# Supplementary Note: Sequence Changes in a Nanobody Against a Globin Family Profile Domain-Containing Protein

The target was the globin family profile domain-containing protein from viral metagenome.

Target sequence: MTHSKSKLLSIFFDQWEAFFDELIRCFPGDVDFPRLKSYLRIGRAVNPKRVVTAVQKHMFPFENLVRSKNADFFLKYPFSEYDGKEDIQYVIQKVKALWFELSPNNQSVVLDYVIILVDLLHRYLAMP

Starting nanobody sequence: QVQLVESGGGLVQAGGSLRLSCAASGIDFDLSSMAWYRQDPGKQRALVARIFIDGSTNYDDSVKGRFTISRDNAKNTVHLQMNSLKPEDTAVYYCNALDDETAKRYWGQGTQVTVSS

A model of the two together, with the target as the first chain:
């Protein structure tokens, strides 16, 4: 089925919101995931293309790891390119710590969402 | 309703080839990543090969160089070309879809592949 660029963008944001909903379900006491979802919804309403650019900048360097579902490499990677960027390092260390609290089934669901987001972004950017 | 229907399984001698096919209906095939899994008796299903919506692929190490996954979006089909088959490849093979729009996974009924020595 053929999808318009605007439809793909809508699906991309819907799946980002669903991904945060899944994280909130897995970690109901966490305050960061509801806040991140709220920021996403504001960015979606105000400047969705800027959100896409930020996701592309930070996710695409790791797309091969995402697609291989290689969590072990991610957990061991130091992310030294983000040294001195305290907000980004905080998020990275939070993700590493919370990974071990997820069941294997929930780990698979989380990885599926990240794969879906990369797939949709690639399709959106490939549209003329 | 989503349906994934496998075909092309059967009995083949070691060293031979088989081509598995999976016909998909009721899903947005263009926005679904497709995969082949295998199941040995008493074990969980294990990934054999995956093909993403952009055509890139991922293989289990035991089949690299012998198996090739491909998709035909015009026909809503995914295929697994299985070459240089070994008795260890004997299993039930399942087609799987991950729908990017709903985040739901779907499974076919399975097709038996048997490789004799």
């Amino acid at each position: 089925m053929t999808h318009s660029k605007s439809k793909l963008l809508s699906i991309f944001f819907d799946q980002w919101e669903a991904f945060f909903d899944e994280l909130i379900r897995c970690f109901p006491g966490d305050v960061d995931f509801p806040r991140l979802k709220s920021y996403l919804r504001i960015g979606r309403a105000v400047n969705p293309k800027r959100v896409v650019t930020a996701v592309q900048k930070h996710m695409f360097p790791f797309e091969n790891l995402v697609r291989s579902k290689n969590a072990d490499f991610f957990l061991k990677y130091p992310f030294s390119e983000y040294d001195g960027k305290e907000d980004i390092q905080y998020v990275i260390q939070k993700v590493k710590a919370l990974w071990f609290e997820l069941s294997p089934n929930n780990q698979s669901v989380v990885l599926d969402y990240v794969i879906i987001l990369v797939d949709l972004l690639h399709r959106y950017l490939a549209m003329p | 309703q989503v349906q994934l229907v496998e075909s092309g399984g059967g009995l083949v001698q070691a060293g031979g080839s088989l081509r598995l096919s999976c016909a998909a209906s009721g899903i947005d095939f263009d926005l679904s990543s497709m995969a082949w899994y295998r199941q040995d008796p008493g074990k969980q299903r294990a990934l054999v090969a995956r093909i993403f919506i952009d055509g890139s692929t991922n293989y289990d190490d035991s089949v690299k160089g012998r198996f090739t996954i491909s998709r035909d979006n015009a026909k809503n089909t995914v295929h697994l070309q299985m070459n240089s088959l070994k008795p260890e490849d004997t299993a039930v093979y399942y087609c799987n879809a991950l729908d990017d729009e709903t985040a739901k996974r779907y499974w076919g009924q399975g097709t038996q592949v048997t490789v004799s020595s």

All structures and binding outcomes described here were computed, and none was measured.

## CDR2: positions 53 and 52

The first mutant carried I53H, a change in the second binding loop of the nanobody (residues are numbered sequentially along each chain). I53H, applied to this binder, was predicted to yield a far looser binder of the target. In the starting design, which served as the first baseline, the binder's I53 lay against D119, a helical residue of the target. For H53 the model gave no placement it could trust, so the new contacts are unknown. Histidine replaces a compact aliphatic side chain with a ring, and that shape may have suited the spot poorly. The baseline stayed as it was.

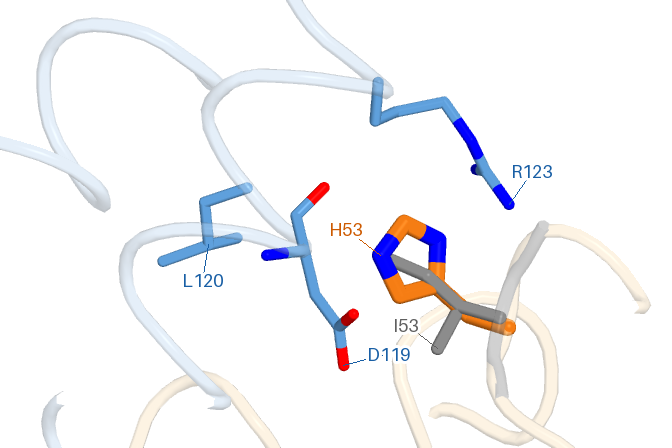
I53H, laid onto the earlier design's pose, with target residues D119, L120 and R123; the old side chain is gray, the new one orange and the target's residues blue. In every panel, a dashed line is a polar contact in that particular model; a bond that most other predictions lack is treated as absent in the text.

The next mutant, F52K, changed the neighboring CDR2 residue. Following F52K, predicted binding to the target was strongly reduced. The binder's F52 had rested on the target's R67 and I115, offering an aromatic face to both a charged and a greasy side chain. No reliable pose emerged for K52. A plausible reason is that lysine gave up the aromatic surface and brought a positive charge towards R67, which is also positive. The starting design remained the baseline.

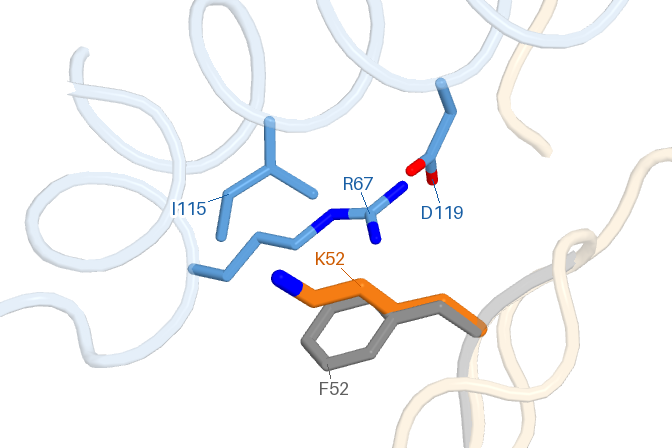
F52K, laid onto the earlier design's pose, with target residues R67, I115 and D119.

## CDR3: positions 100 and 101

The third mutant combined two changes in the third binding loop, D100K/E101D. D100K/E101D left the computed hold of the binder on the target, versus the baseline, far looser. Before the changes, the binder's D100 made a backbone H-bond to the target's Q15, lay against I116 and L120, and sat near D119, a residue of like charge. E101 packed against I11. Neither new residue could be placed with confidence. Lysine should have eased the repulsion from D119, so simple charge does not explain the loss, and the pair does not show which change did the harm. The baseline was unchanged.

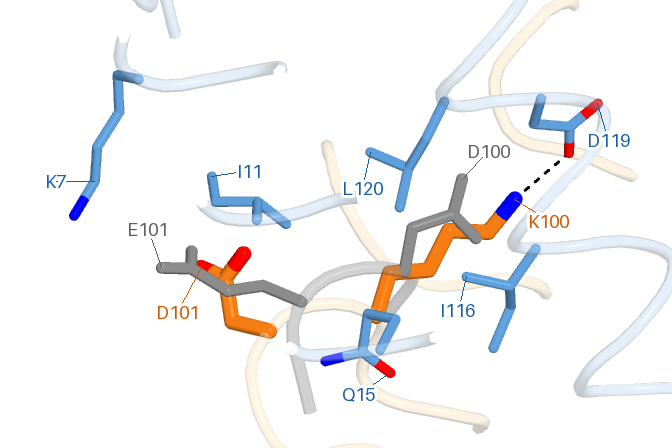
D100K/E101D, with target residues K7, I11, Q15, I116, D119 and L120.

The following mutant, E101R, reversed the charge at one of those positions. E101R on the target was a probable improvement, by prediction. The binder's R101 kept the contact with I11 that E101 had made. Elsewhere, the binder's R50 no longer sat close to the target's K69, which removed one meeting of like charges. These contacts do not offer a firm explanation for the gain. E101R was carried forward, and the design containing it became the baseline.

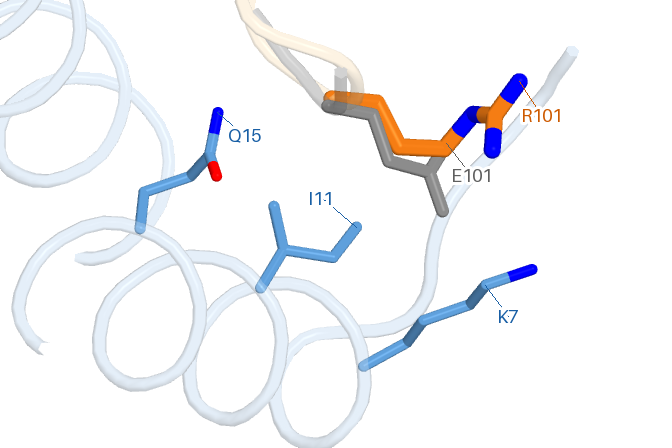
E101R, with target residues K7, I11 and Q15.

## CDR1: positions 30 and 31

The next mutant carried D30Q/L31Q, two adjacent changes in the first binding loop. D30Q/L31Q, applied to this binder, was predicted to yield a far looser binder of the target. In the baseline, the binder's D30 held the target's R123 through both a salt bridge and a backbone H-bond, while L31 packed against H3, L8 and R123. Neither glutamine had a trustworthy position in the model. The double change removed a negative charge facing an arginine and a greasy side chain from a packed spot; either loss could have mattered, and the pair cannot separate them. The E101R design stayed the baseline.

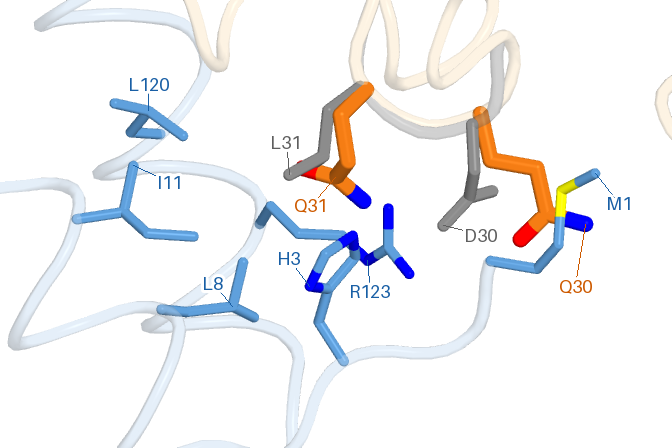
D30Q/L31Q, laid onto the earlier design's pose, with target residues M1, H3, L8, I11, L120 and R123.

D30E then changed position 30 alone. Following D30E, predicted binding to the target was essentially unaltered. E30 of the binder retained the salt bridge with the target's R123, although the backbone H-bond to that residue was gone. Keeping the acidic charge probably kept most of what D30 had supplied. With no clear gain, D30E was not carried forward.

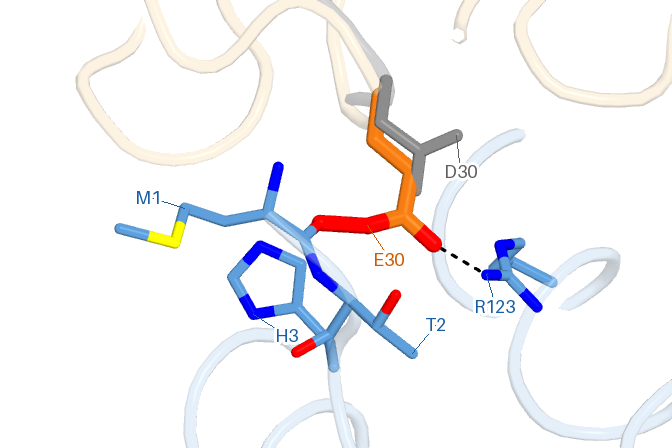
D30E, with target residues M1, T2, H3 and R123.

## CDR2: position 53

The next mutant returned to the second loop with I53T. I53T left the computed hold of the binder on the target, versus the baseline, tighter. By this stage the binder's I53 packed against both D119 and R123 of the target, and T53 touched the same two residues. The binder's N58 also gained a side-chain H-bond to the backbone of the target's R67. Threonine is small and can form H-bonds, which may suit a spot between two charged residues, although no H-bond from T53 itself appeared in this model. I53T was carried forward, joining E101R in the baseline.

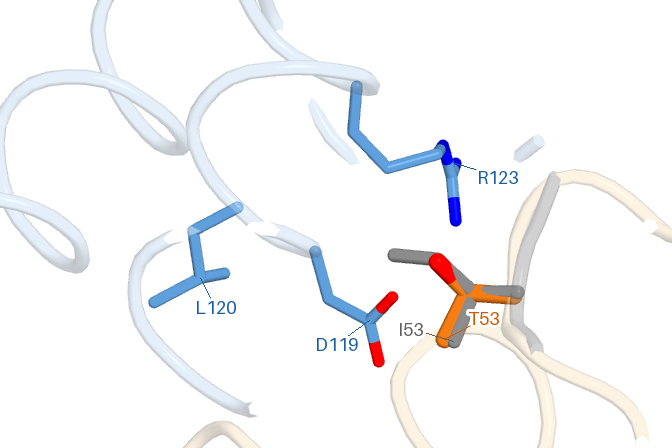
I53T, with target residues D119, L120 and R123.

The mutant after it, T53Y, placed a large aromatic residue at the same position. T53Y on the target was a probable impairment, and a large one by prediction. The whole pose shifted, and Y53 found no stable partner on the target. The damage spread to the first loop: the binder's D30 lost its salt bridge with R123, and L31 lost its packing on L8 and L120. The likeliest reason is size, since tyrosine is much bulkier than threonine. The baseline kept T53.

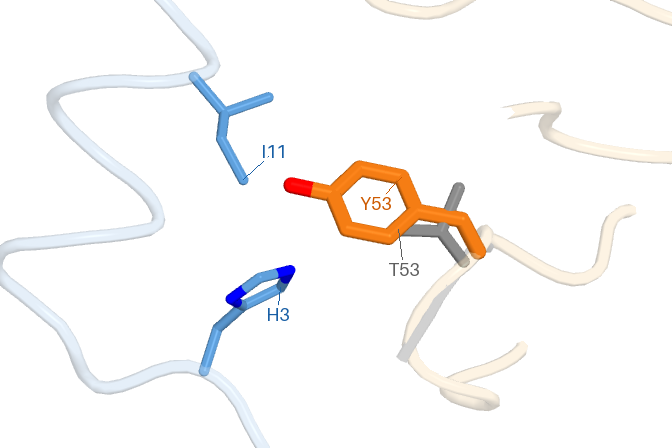
T53Y, with the old binder laid onto the new pose and target residues H3 and I11.

## CDR3: position 105

R105N was the next mutant, changed near the end of the third loop. R105N, applied to this binder, was predicted to yield a binder of the target equivalent to the baseline. The binder's R105 had formed a salt bridge with the target's D112 while sitting close to the like-charged K69. N105 exchanged the salt bridge for an H-bond to D112. Contacts of L31 with L120 and R123 disappeared, as did the H-bond from N58 to the backbone of R67. Losing the attraction to D112 may have been offset by losing the repulsion from K69. The baseline retained R105.

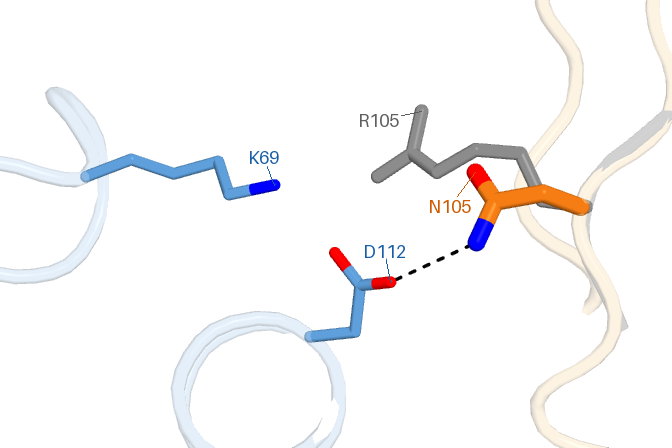
R105N, with target residues K69 and D112.

## CDR1: positions 28 and 30

The next mutant joined two first-loop changes, D28S/D30H. Following D28S/D30H, predicted binding to the target was strongly reduced. In the baseline, the binder's D28 formed an H-bond to H3 in a loop of the target. D30 also H-bonded to H3, and it held R123 through a salt bridge and a backbone H-bond. The model did not settle on a credible pose for either replacement. Both changes removed an acid, and loss of the negative charge facing R123 is a reasonable suspect, though the separate effects remain unknown. The baseline did not change.

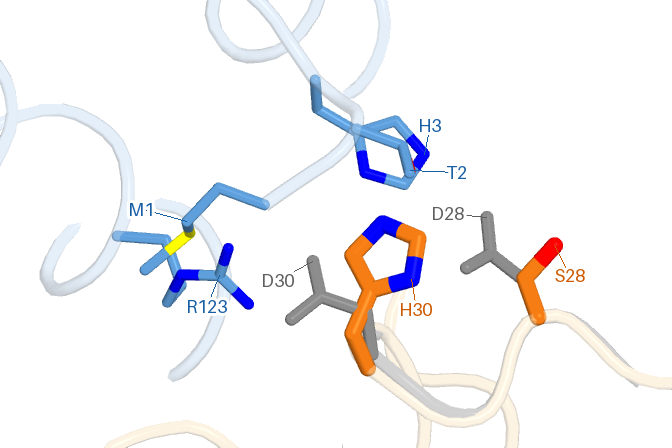
D28S/D30H, laid onto the earlier design's pose, with target residues M1, T2, H3 and R123.

## CDR2: position 56

The following mutant, S56P, altered the far side of the second loop. S56P left the computed hold of the binder on the target, versus the baseline, about as it was. The binder's S56 had made an H-bond to the target's R67, whereas P56 made only slight contact with it. The H-bond from N58 to the backbone of R67 was lost too. In exchange, D54 of the binder packed on H122, and R101 made a backbone H-bond to Q15. These new contacts may have compensated for the lost ones. S56 was kept in the baseline.

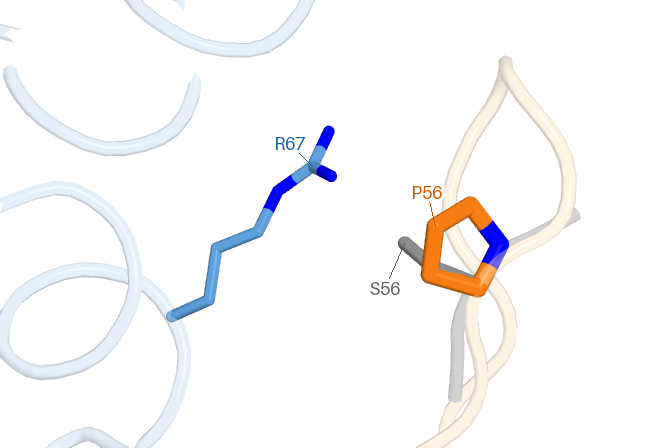
S56P, with target residue R67.

## CDR3: positions 100 and 105

The next mutant combined D100Y/R105H. D100Y/R105H on the target was a probable improvement, by prediction. The binder's D100 had packed on I116, D119 and L120 and made a backbone H-bond to Q15, all while sitting near the like charge of D119. Y100 kept the packing, lost the H-bond to Q15 and gained one to D119. At position 105, the salt bridge with D112 gave way to an H-bond and packing from H105, and the nearby like charge of K69 was no longer opposed. T53 gained an H-bond to R123, and D54 gained a backbone H-bond to D119 and packing on H122, while L31 lost contacts with L120 and R123. Easing the charge clashes may have helped, but the gain belongs to the pair. Both changes were carried forward, so the baseline now held I53T/D100Y/E101R/R105H.

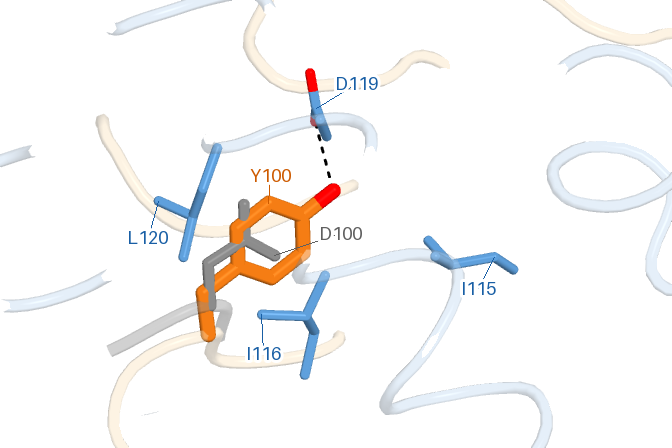
D100Y, with target residues I115, I116, D119 and L120.

## CDR2: position 50

R50S was the next mutant, at the start of the second loop. R50S, applied to this binder, was predicted to yield a binder of the target equivalent to the baseline. The binder's R50 had made only marginal contact with R67 and K69, and S50 had no lasting contact at all. L31 lost its packing on L8, and N58 lost its H-bond to the backbone of R67. An arginine near two positive target residues probably contributed little, so its removal cost little. The baseline kept R50.

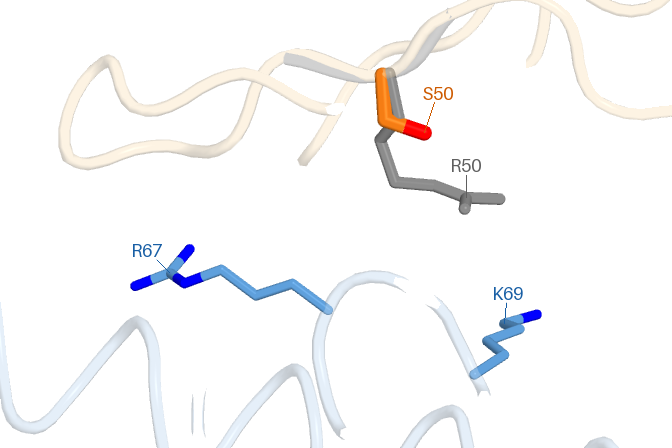
R50S, with target residues R67 and K69.

## CDR1 and CDR3: positions 31 and 98

The next mutant paired changes in two loops, L31F/L98Y. Following L31F/L98Y, predicted binding to the target was strongly reduced. F31 of the binder kept the contacts of L31 with H3 and L8 and added L120 and R123. Y98 left D112, stayed on I116, and gained H-bonds and packing with Q15 and Y113. Yet the pose shifted: D30 lost its salt bridge with R123, and F52 moved from R67 to D112 and I116. New contacts had thus come at the expense of established ones, and the pair alone could not assign blame. The baseline stood.

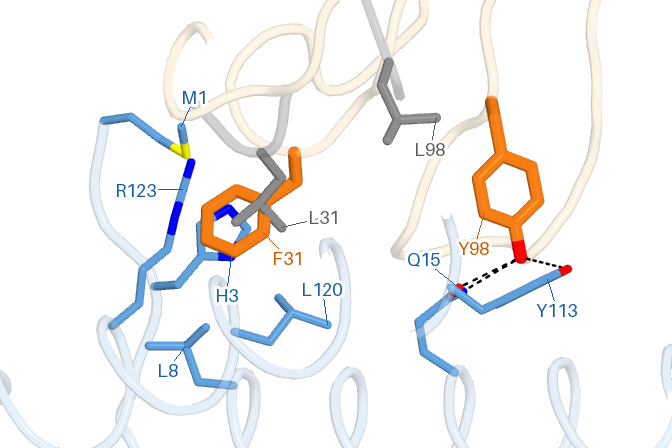
L31F/L98Y, with target residues M1, H3, L8, Q15, Y113, L120 and R123.

L98Y was then made without the change at position 31. L98Y left the computed hold of the binder on the target, versus the baseline, far looser. Again the pose moved. Y98 contacted Q15 and I116 but not D112, F52 left R67 for D112, and L31 let go of L8. The tyrosine was therefore enough by itself to bring a large predicted loss, probably because it was too big for leucine's place. The separate effect of L31F remains unknown. The baseline kept L98.

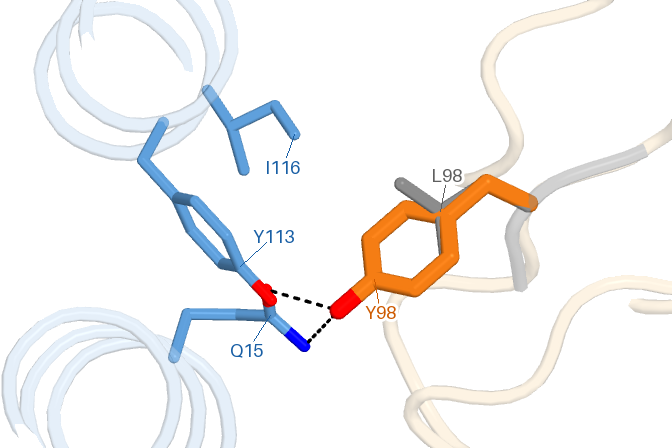
L98Y, with the old binder laid onto the new pose and target residues Q15, Y113 and I116.

## CDR3: position 100

The next mutant, Y100H, exchanged one aromatic residue for another. Y100H on the target was a probable wash, by prediction. H100 of the binder still packed on I116 and D119, but it lost L120 and the H-bond to D119, gaining a backbone H-bond to Q15. S33 picked up an H-bond to D119, while N58 and R101 each lost one. Both side chains are aromatic and can form H-bonds, which may explain the similar outcome. Y100 stayed.

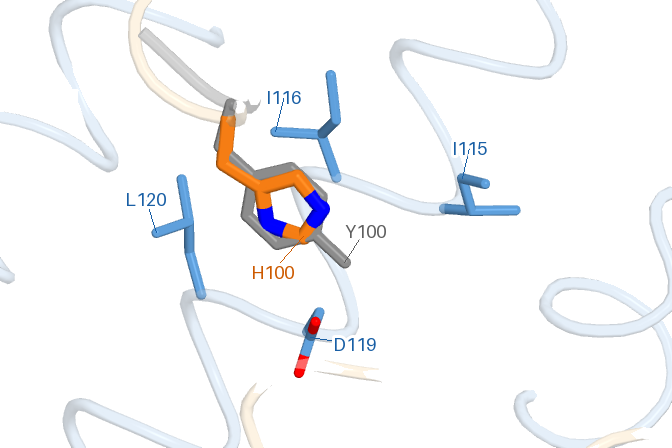
Y100H, with target residues I115, I116, D119 and L120.

## The final design

The best design overall carried I53T/D100Y/E101R/R105H and was predicted to bind far more tightly than the starting nanobody.

Final nanobody sequence: QVQLVESGGGLVQAGGSLRLSCAASGIDFDLSSMAWYRQDPGKQRALVARIFTDGSTNYDDSVKGRFTISRDNAKNTVHLQMNSLKPEDTAVYYCNALDYRTAKHYWGQGTQVTVSS

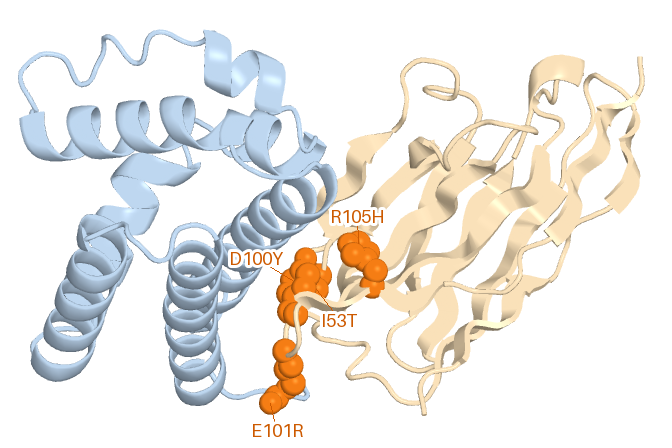
The whole final complex, with the target in pale blue, the binder in pale orange and the side chains that differ from the start shown as orange spheres.

## What this target wants from a binder

The predictions favor an acid at binder position 30, facing the target's R123. Aspartate and glutamate performed alike, while the neutral or weakly basic replacements failed only in company with other changes. D54 supplied a second acid, paired with R67, but was never varied. L31 packed on H3 and L8, and its own importance was not isolated.

Position 52 favored an aromatic side chain over R67 and I115, and lysine is best avoided there. Position 53 favored small threonine beside D119 and R123; histidine and tyrosine both brought large predicted losses. Position 98 favored leucine against D112 and I116, since tyrosine alone was enough to displace the pose.

Near D119, position 100 accepted tyrosine or histidine equally, and lysine looked unpromising, though it was tried only alongside E101D. Arginine was favored at position 101, for reasons the contacts leave open. Position 105 favored a polar side chain that can reach D112, with no clear need for a full positive charge. Positions 50 and 56 tolerated the changes tried, so they appear less critical than the packed and charge-paired sites.